# Reshaping a minibinder for a DUF4440 protein

The target was a DUF4440 domain-containing protein from Gammaproteobacteria.

Target sequence: MNSYKEEILHTHVAIENWLSRGAGSLEALLQRFAADFSMVTPGGACLDYPALGAFFQAQRACRPGLVIVVEHIDLVAEWPEGAALRYRERQQLPGQAETVRWSTVILKRERGRIVWRHLHETTVTA

Starting minibinder sequence: MSRAAREVLRLLNQAKEAKREGDLERLLRVARRLAKFSSALEGAALGLEESARQGAPPEQAMENAVDAFQDVFEREFKNQ

Predicted starting complex, target first:
């Protein structure tokens, strides 16, 4: 069983709950990310850990009815302390066209936990 | 003067003090705190922009963004 795939799925459930209805705690969500986390958004913005926290807070419950589907989770590389995976993410808001992105994530093992180290997202254009 | 403005001015005064004392280590610490503020403020702004682009309820999006801006200053100072 691939615990990295489970972590990707569980994190997106937490993100969906937070963005759609503000459920869960921001603290719990942020604990999934490494202190040195970084990401590149589909729009090309670079976010670090402090930016990510403020980003999620600004978006609490701001996507009512959001559904996130994660699919095609494939291992790209694995090493003793981490892995790189690629996956596709579909997002659907009521009354709007579905959006799709591909993501490459680097996950690392820290103190018996899996944390998000880096994320790069690319929009799939129609 | 708002609480956030007072906190930024406090950091700027600390930088001026470090410069007057020739204390490079202290100035670097202030610079790192300012960099964290900048990153968090950018994240909050991006979050508001995304909410607007997605058609979020305007009142909710505005309230969240103002709270996020305010919390940036409170959170960064509490970690001292």

All structures and binding outcomes here were computed, not measured.

## Helices 3 and 4 along target residues 57 to 64

The first candidate made one swap, N64→S, in binder helix 4. The asparagine had rested against target A58 and hydrogen-bonded to the backbone of target A58 and R60. The predicted interface was better than the starting one, and this became the working design.

Serine kept the bond to target R60 and lay against both residues. Binder Q60 also gained a bond to that backbone and contact with target A61, while binder D71 eased away from target Q57. A shorter polar side chain may have let the helix settle closer.

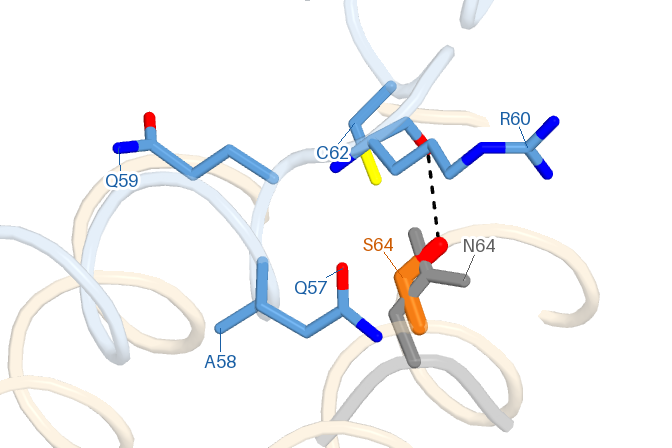
N64→S beside target A58 and R60, with the old side chain in gray, the new one in orange and target residues in blue. These views use one predicted model apiece and draw its polar contacts as dashes; a bond that most other predictions lack is treated as absent in the text.

The second candidate combined E50→D, Q60→M and D67→N. Binder E50 had touched target Q59, binder Q60 had met target R60, A61 and C62, and binder D67 had grazed target Q57. The expected effect on affinity was detrimental, so the swaps were dropped.

The aspartate formed a salt bridge with target R63, but the methionine lost the backbone bond to target R60, and binder S51 left target C62. Methionine's side chain cannot donate a hydrogen bond as glutamine's does, which may account for part of the cost.

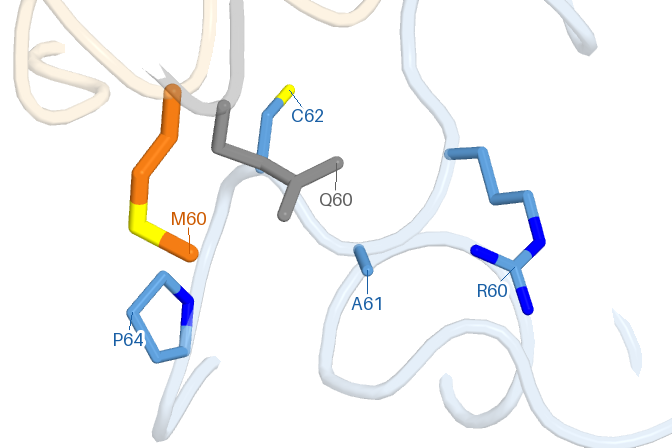
Q60→M with target R60, A61, C62 and P64.

Next came G47→A, E50→H and Q54→V, all in helix 3. The glycine had skimmed target F55, A58 and Q59, the glutamate had touched target Q59, and the glutamine had leaned on target L93 while its backbone bonded to target Q96. This candidate was predicted to bind far more loosely and was set aside. It could not be placed reliably on the target, so no contacts were available to explain the loss.

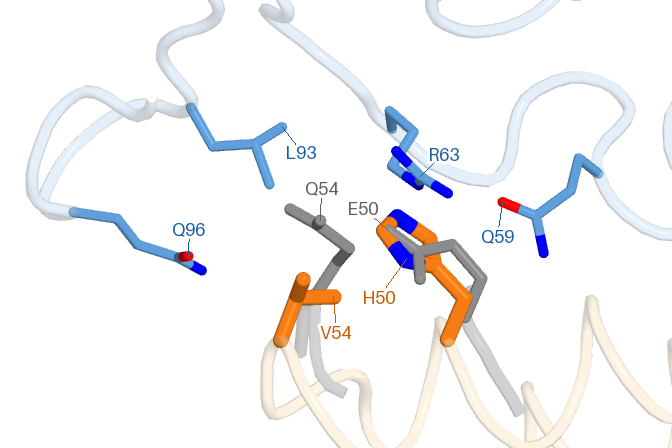
Q54→V and E50→H near target Q59, R63, L93 and Q96.

Q54→W, Q60→M and S64→I replaced the binder's contact with target L93 and its side chains bonded to the backbone of target R60. In silico, affinity fell sharply, and the working design stood. No dependable binding arrangement emerged. Removing those hydrogen-bonding groups was a plausible cause, although the bulky tryptophan could also have interfered.

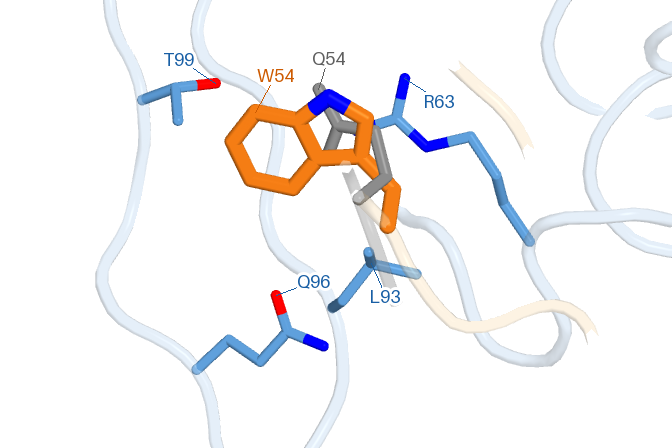
Q54→W near target R63, L93 and Q96.

The fifth candidate carried G47→W, P57→Y and D67→V. Binder P57, in the loop between helices 3 and 4, had rested on target P64, while the glycine and aspartate had only brushed the target helix. The predicted interface was far worse than that of the working design, which was kept. The binding position was uncertain. Tryptophan may have needed more room than glycine left, and losing the rigid proline may have changed the loop.

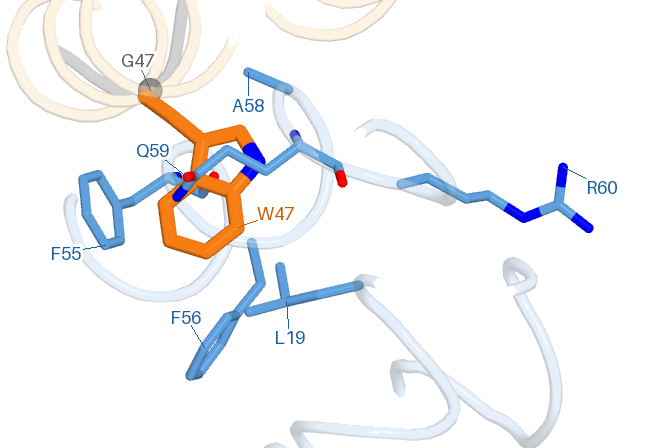
G47→W, overlaid on the working design's pose, near target F55, A58 and Q59.

K36→V, P57→M and S64→I altered the binder's contacts with target P50, P64 and the A58/R60 pair, respectively. The computed effect on affinity was strongly detrimental, and none was kept. Again there was no trustworthy complex. Both candidates containing binder I64 ended this way, hinting that a branched hydrocarbon suited the target backbone poorly, though neither tested it alone.

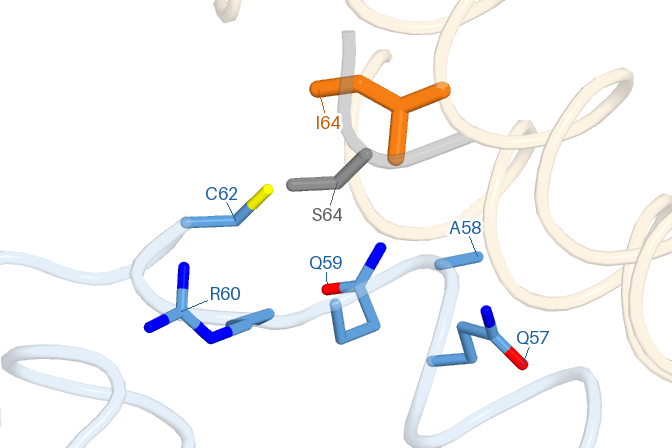
S64→I beside target A58, R60 and C62.

## The ends of helix 3, near target L93 and P50

The seventh candidate made the swaps L34→M, R53→K and Q54→V. Binder L34 and R53 had no lasting contact with the target, whereas binder Q54 met target L93 and Q96. It was predicted to bind more tightly, and all three swaps entered the working design.

Valine kept the contact with target L93 and added target R63. The bond to target Q96 survived, as it used the binder's backbone. Binder E50 shifted from target Q59 to F55, and binder L46 settled against target L47. A compact nonpolar side chain plausibly suited the leucine and the arginine's hydrocarbon stem, but its share of the gain was not isolated. The same valine had appeared in the third candidate, casting suspicion on its companions there.

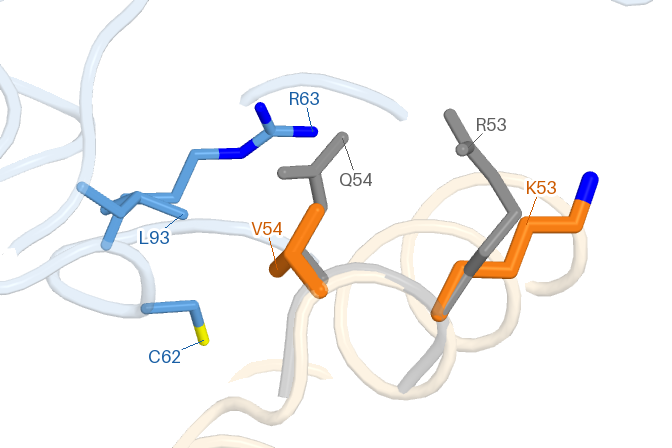
Q54→V and R53→K with target C62, R63 and L93.

A40→G, D71→T and R75→K followed. Binder A40 had pressed on target P50, binder D71 had barely reached target Q57, and binder R75 had no steady partner. In silico, affinity rose substantially, and all three were carried forward.

Threonine lay against target Q57 and hydrogen-bonded to it, a pairing suited to a side chain with both a methyl and a hydroxyl. Glycine only skimmed target P50, A51 and A54, and binder K36 lost its contact with target P50. The gain could have come from the new bond, from relieved crowding at binder position 40, or from both.

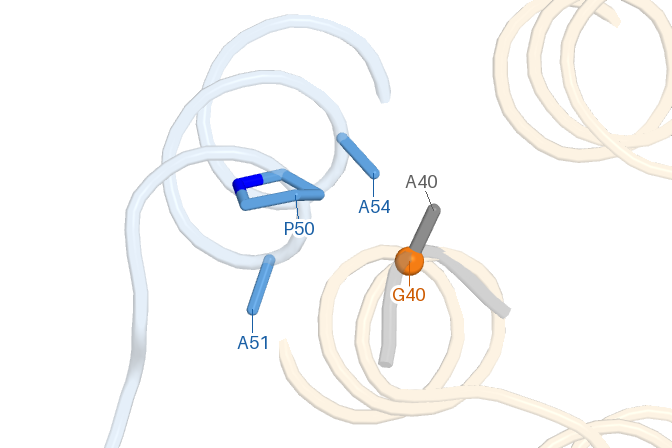
A40→G opposite target P50, A51 and A54.

The ninth candidate tried G40→I, E50→Y and V54→F. The glycine had sat lightly by target P50. Binder E50 by now had a salt bridge to target R63 alongside its contact with target F55, and binder V54 met target R63, L93 and Q96. The modelled interface was much worse, leaving the working design unchanged.

Tyrosine still touched target F55 but could not supply the salt bridge, and phenylalanine found no steady contact. Binder S51 and P57 lost their packing, and binder Q60 lost its backbone bond. The added bulk may have levered this region away from the target.

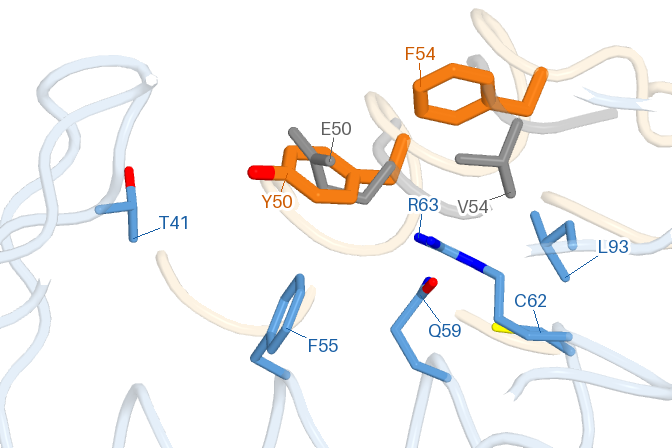
E50→Y and V54→F near target F55, R63 and L93.

G40→F, A56→M and S64→L enlarged small binder residues that had faced target P50, C62 and the A58/R60 pair, respectively. The predicted effect on affinity was severely detrimental, and the candidate was discarded. With no reliable placement to inspect, crowding at these close approaches remained only a reasonable guess.

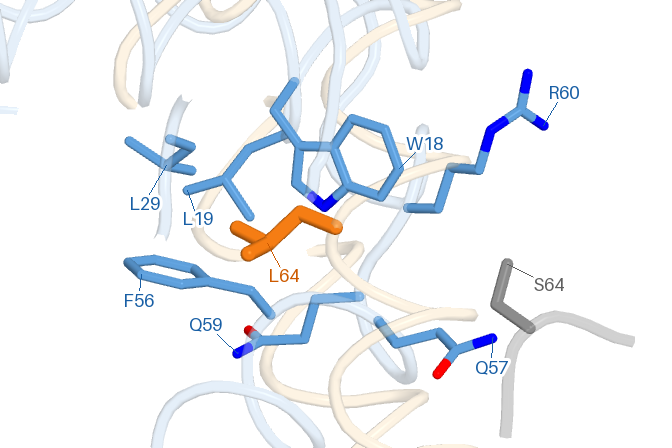
S64→L, overlaid on the working design's pose, near target F56, Q57, Q59 and R60.

## The central patch around target F55 and A58

The eleventh candidate combined L46→F, S64→K and T71→I. Binder L46 had nestled against target L47 and F55, while the serine and threonine had hydrogen-bonded to target R60 and Q57, respectively. It was predicted to bind more loosely and was not adopted.

Phenylalanine kept the leucine's partners and reached target T41. However, both replaced hydroxyls took their bonds with them, lysine brought a positive charge close to target R60, and binder E50 lost its salt bridge. Repulsion and lost polar contacts probably outweighed the extra packing.

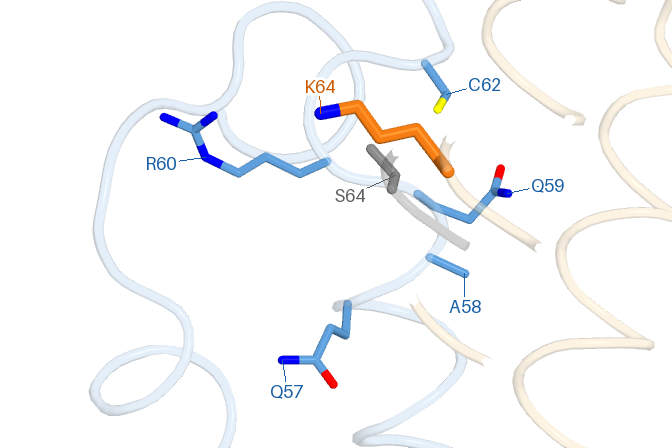
S64→K beside target A58, R60 and C62.

Then came G43→V, L46→W and S64→F. Binder G43 had lightly touched target A51, A54 and F55, the leucine had met target L47 and F55, and the serine had met target A58 and R60. In silico, affinity dropped steeply, so the working design stayed. No credible complex formed, perhaps because the larger side chains could not all fit against the target helix.

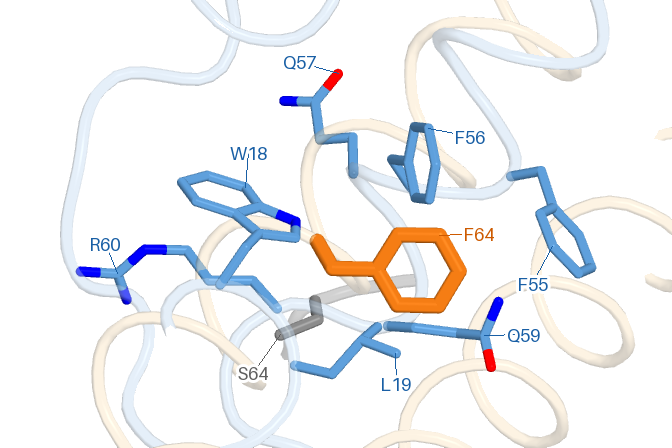
S64→F, overlaid on the working design's pose, near target F56, Q57 and R60.

## Along the target helix from P50 to the C62 loop

The thirteenth candidate paired two reversions, M34→L and G40→A, with S51→N. Binder M34 had no steady target contact, the glycine had skimmed the patch around target P50, and the serine had touched target C62. The predicted interface was far poorer than the working design's, and the swaps were rejected.

Asparagine kept the contact with target C62, reached target Q59 and bonded to the backbone of target A58. Alanine pressed on target P50 again, and binder T71 lost its bond to target Q57. These mixed changes did not identify a cause.

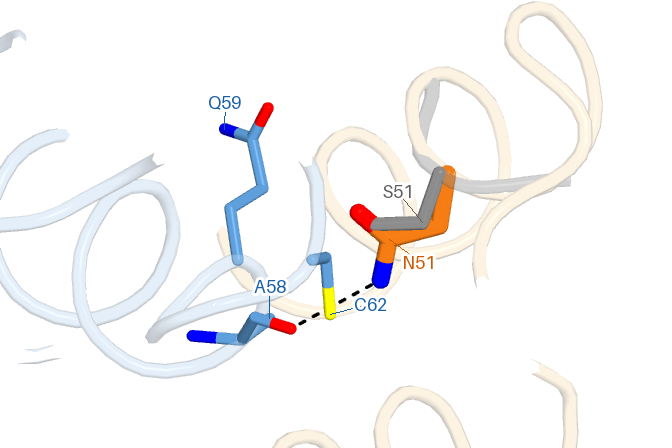
S51→N with target A58, Q59 and C62.

The next candidate made G40→A alone, adding a methyl group where glycine had grazed target P50, A51 and A54. The computed effect on affinity was strongly detrimental, so glycine stayed.

Alanine and binder K36 both rested on target P50, and binder L46 reached target A45. These added contacts did not themselves explain the loss. The methyl may have acted as a wedge that changed how the helices seated. This isolated swap showed that glycine mattered in the working design, and suggested that it had contributed to the eighth candidate's gain.

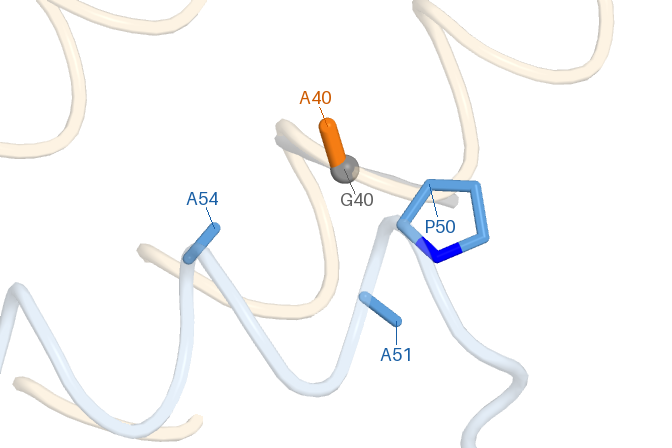
G40→A opposite target P50, A51 and A54.

A56→V, A61→Y and A68→N replaced three binder alanines. The first had lain against target C62, the second had brushed target A58 and C62, and the third had rested on target Q57 and A58. The candidate was expected to bind much more loosely and was dropped.

Asparagine bonded to the backbone of target A54, but valine scarcely reached target C62 and tyrosine had no lasting partner. Binder S51 and P57 lost their packing, and binder Q60 lost its bond to target R60. Larger residues seemingly disturbed the fit along the target loop.

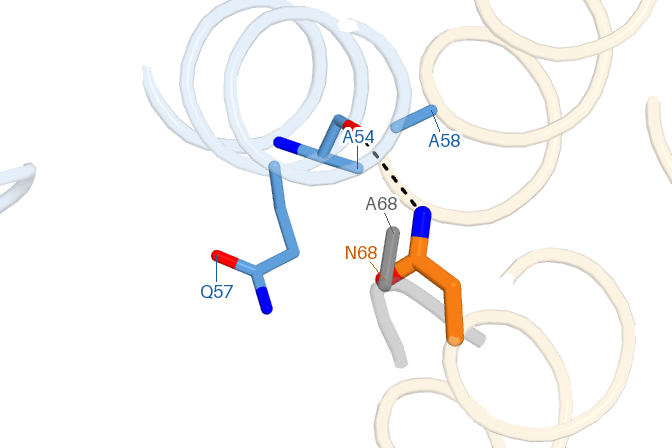
A68→N with target A54, Q57 and A58.

The sixteenth candidate carried G40→N, E50→K and D67→S. The glycine and aspartate had made only glancing contacts, near target P50 and Q57, while the glutamate had touched target F55 and paired with target R63. In silico, affinity was greatly reduced, and the working design was retained. The binder had no well-defined position on the target. Lysine could have repelled target R63, although losing the glycine might have been enough.

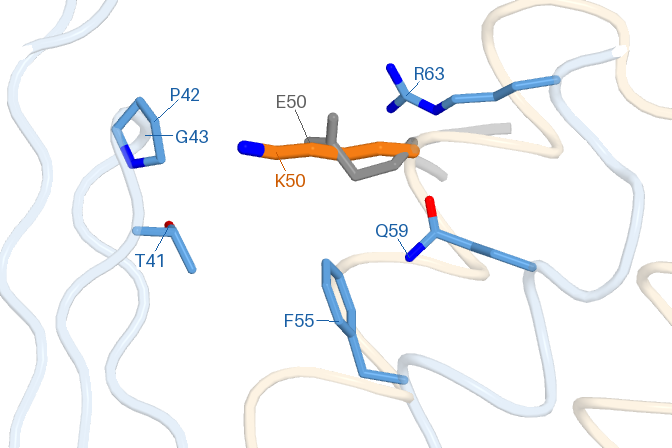
E50→K, overlaid on the working design's pose, near target F55, Q59 and R63.

G40→M, E50→Q and Q60→L changed the binder's glycine near target P50, its salt-bridge partner for target R63, and its glutamine bonded to target R60. The predicted interface was far worse than that of the working design, and the swaps were not kept.

Binder Q50 still touched target F55 but had no salt bridge. Leucine lost the backbone bond and only grazed target A61 and C62. Methionine rested on target P50, and binder K36 and L46 made the same extra contacts seen with alanine, suggesting a similar shift in seating.

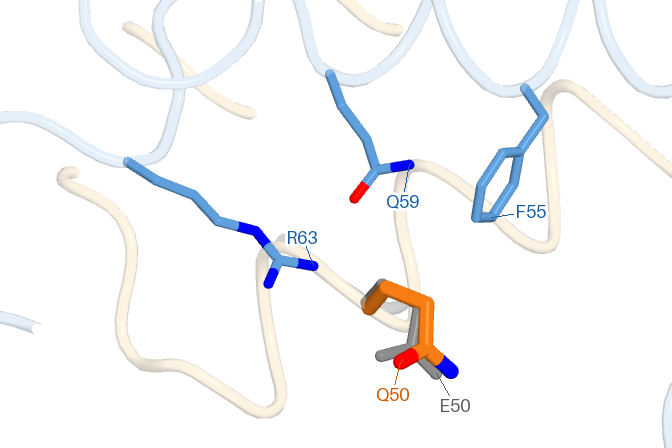
E50→Q with target F55, Q59 and R63.

## The whole interface

The best design overall was the eighth candidate, predicted to bind far better than the start. It carried L34→M, A40→G, R53→K, Q54→V, N64→S, D71→T and R75→K.

Final sequence: MSRAAREVLRLLNQAKEAKREGDLERLLRVARRMAKFSSGLEGAALGLEESAKVGAPPEQAMESAVDAFQTVFEKEFKNQ

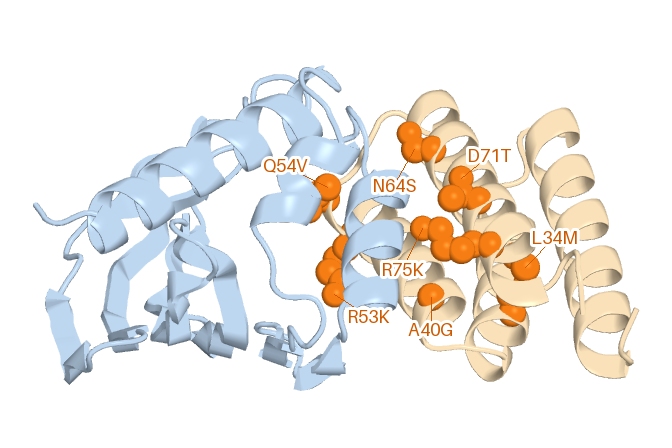
The final complex, with the target in pale blue, the binder in pale orange and side chains that differ from the start as orange spheres.

The predictions favored small binder residues where the two proteins came close. The firmest evidence, from single swaps, supported glycine over alanine at binder position 40, opposite target P50, and serine over asparagine at binder position 64, beside target A58 and R60.

They also favored designs with matched polar partners: binder Q60 and S64 bonded to the backbone of target R60, binder E50 paired with target R63, and binder T71 bonded to target Q57. Modest side chains supplied the packing, with binder L46 on target L47 and F55, binder V54 on target R63 and L93, binder S51 and A56 on target C62, binder P57 on target P64, and binder A68 on target Q57 and A58. Most of these preferences came from grouped swaps and were less certain. Binder S39 bonded to target D48 but was never varied, and binder M34, K53 and K75 made no steady target contact.

The predictions disfavored every candidate that replaced binder G40, along with those that enlarged the other small interface residues, removed the negative charge facing target R63, or gave up hydrogen bonds to the backbone of target R60. Extra contacts alone did not make up for such changes, and the favored binder met this target with a low, close-fitting surface and well-placed polar groups.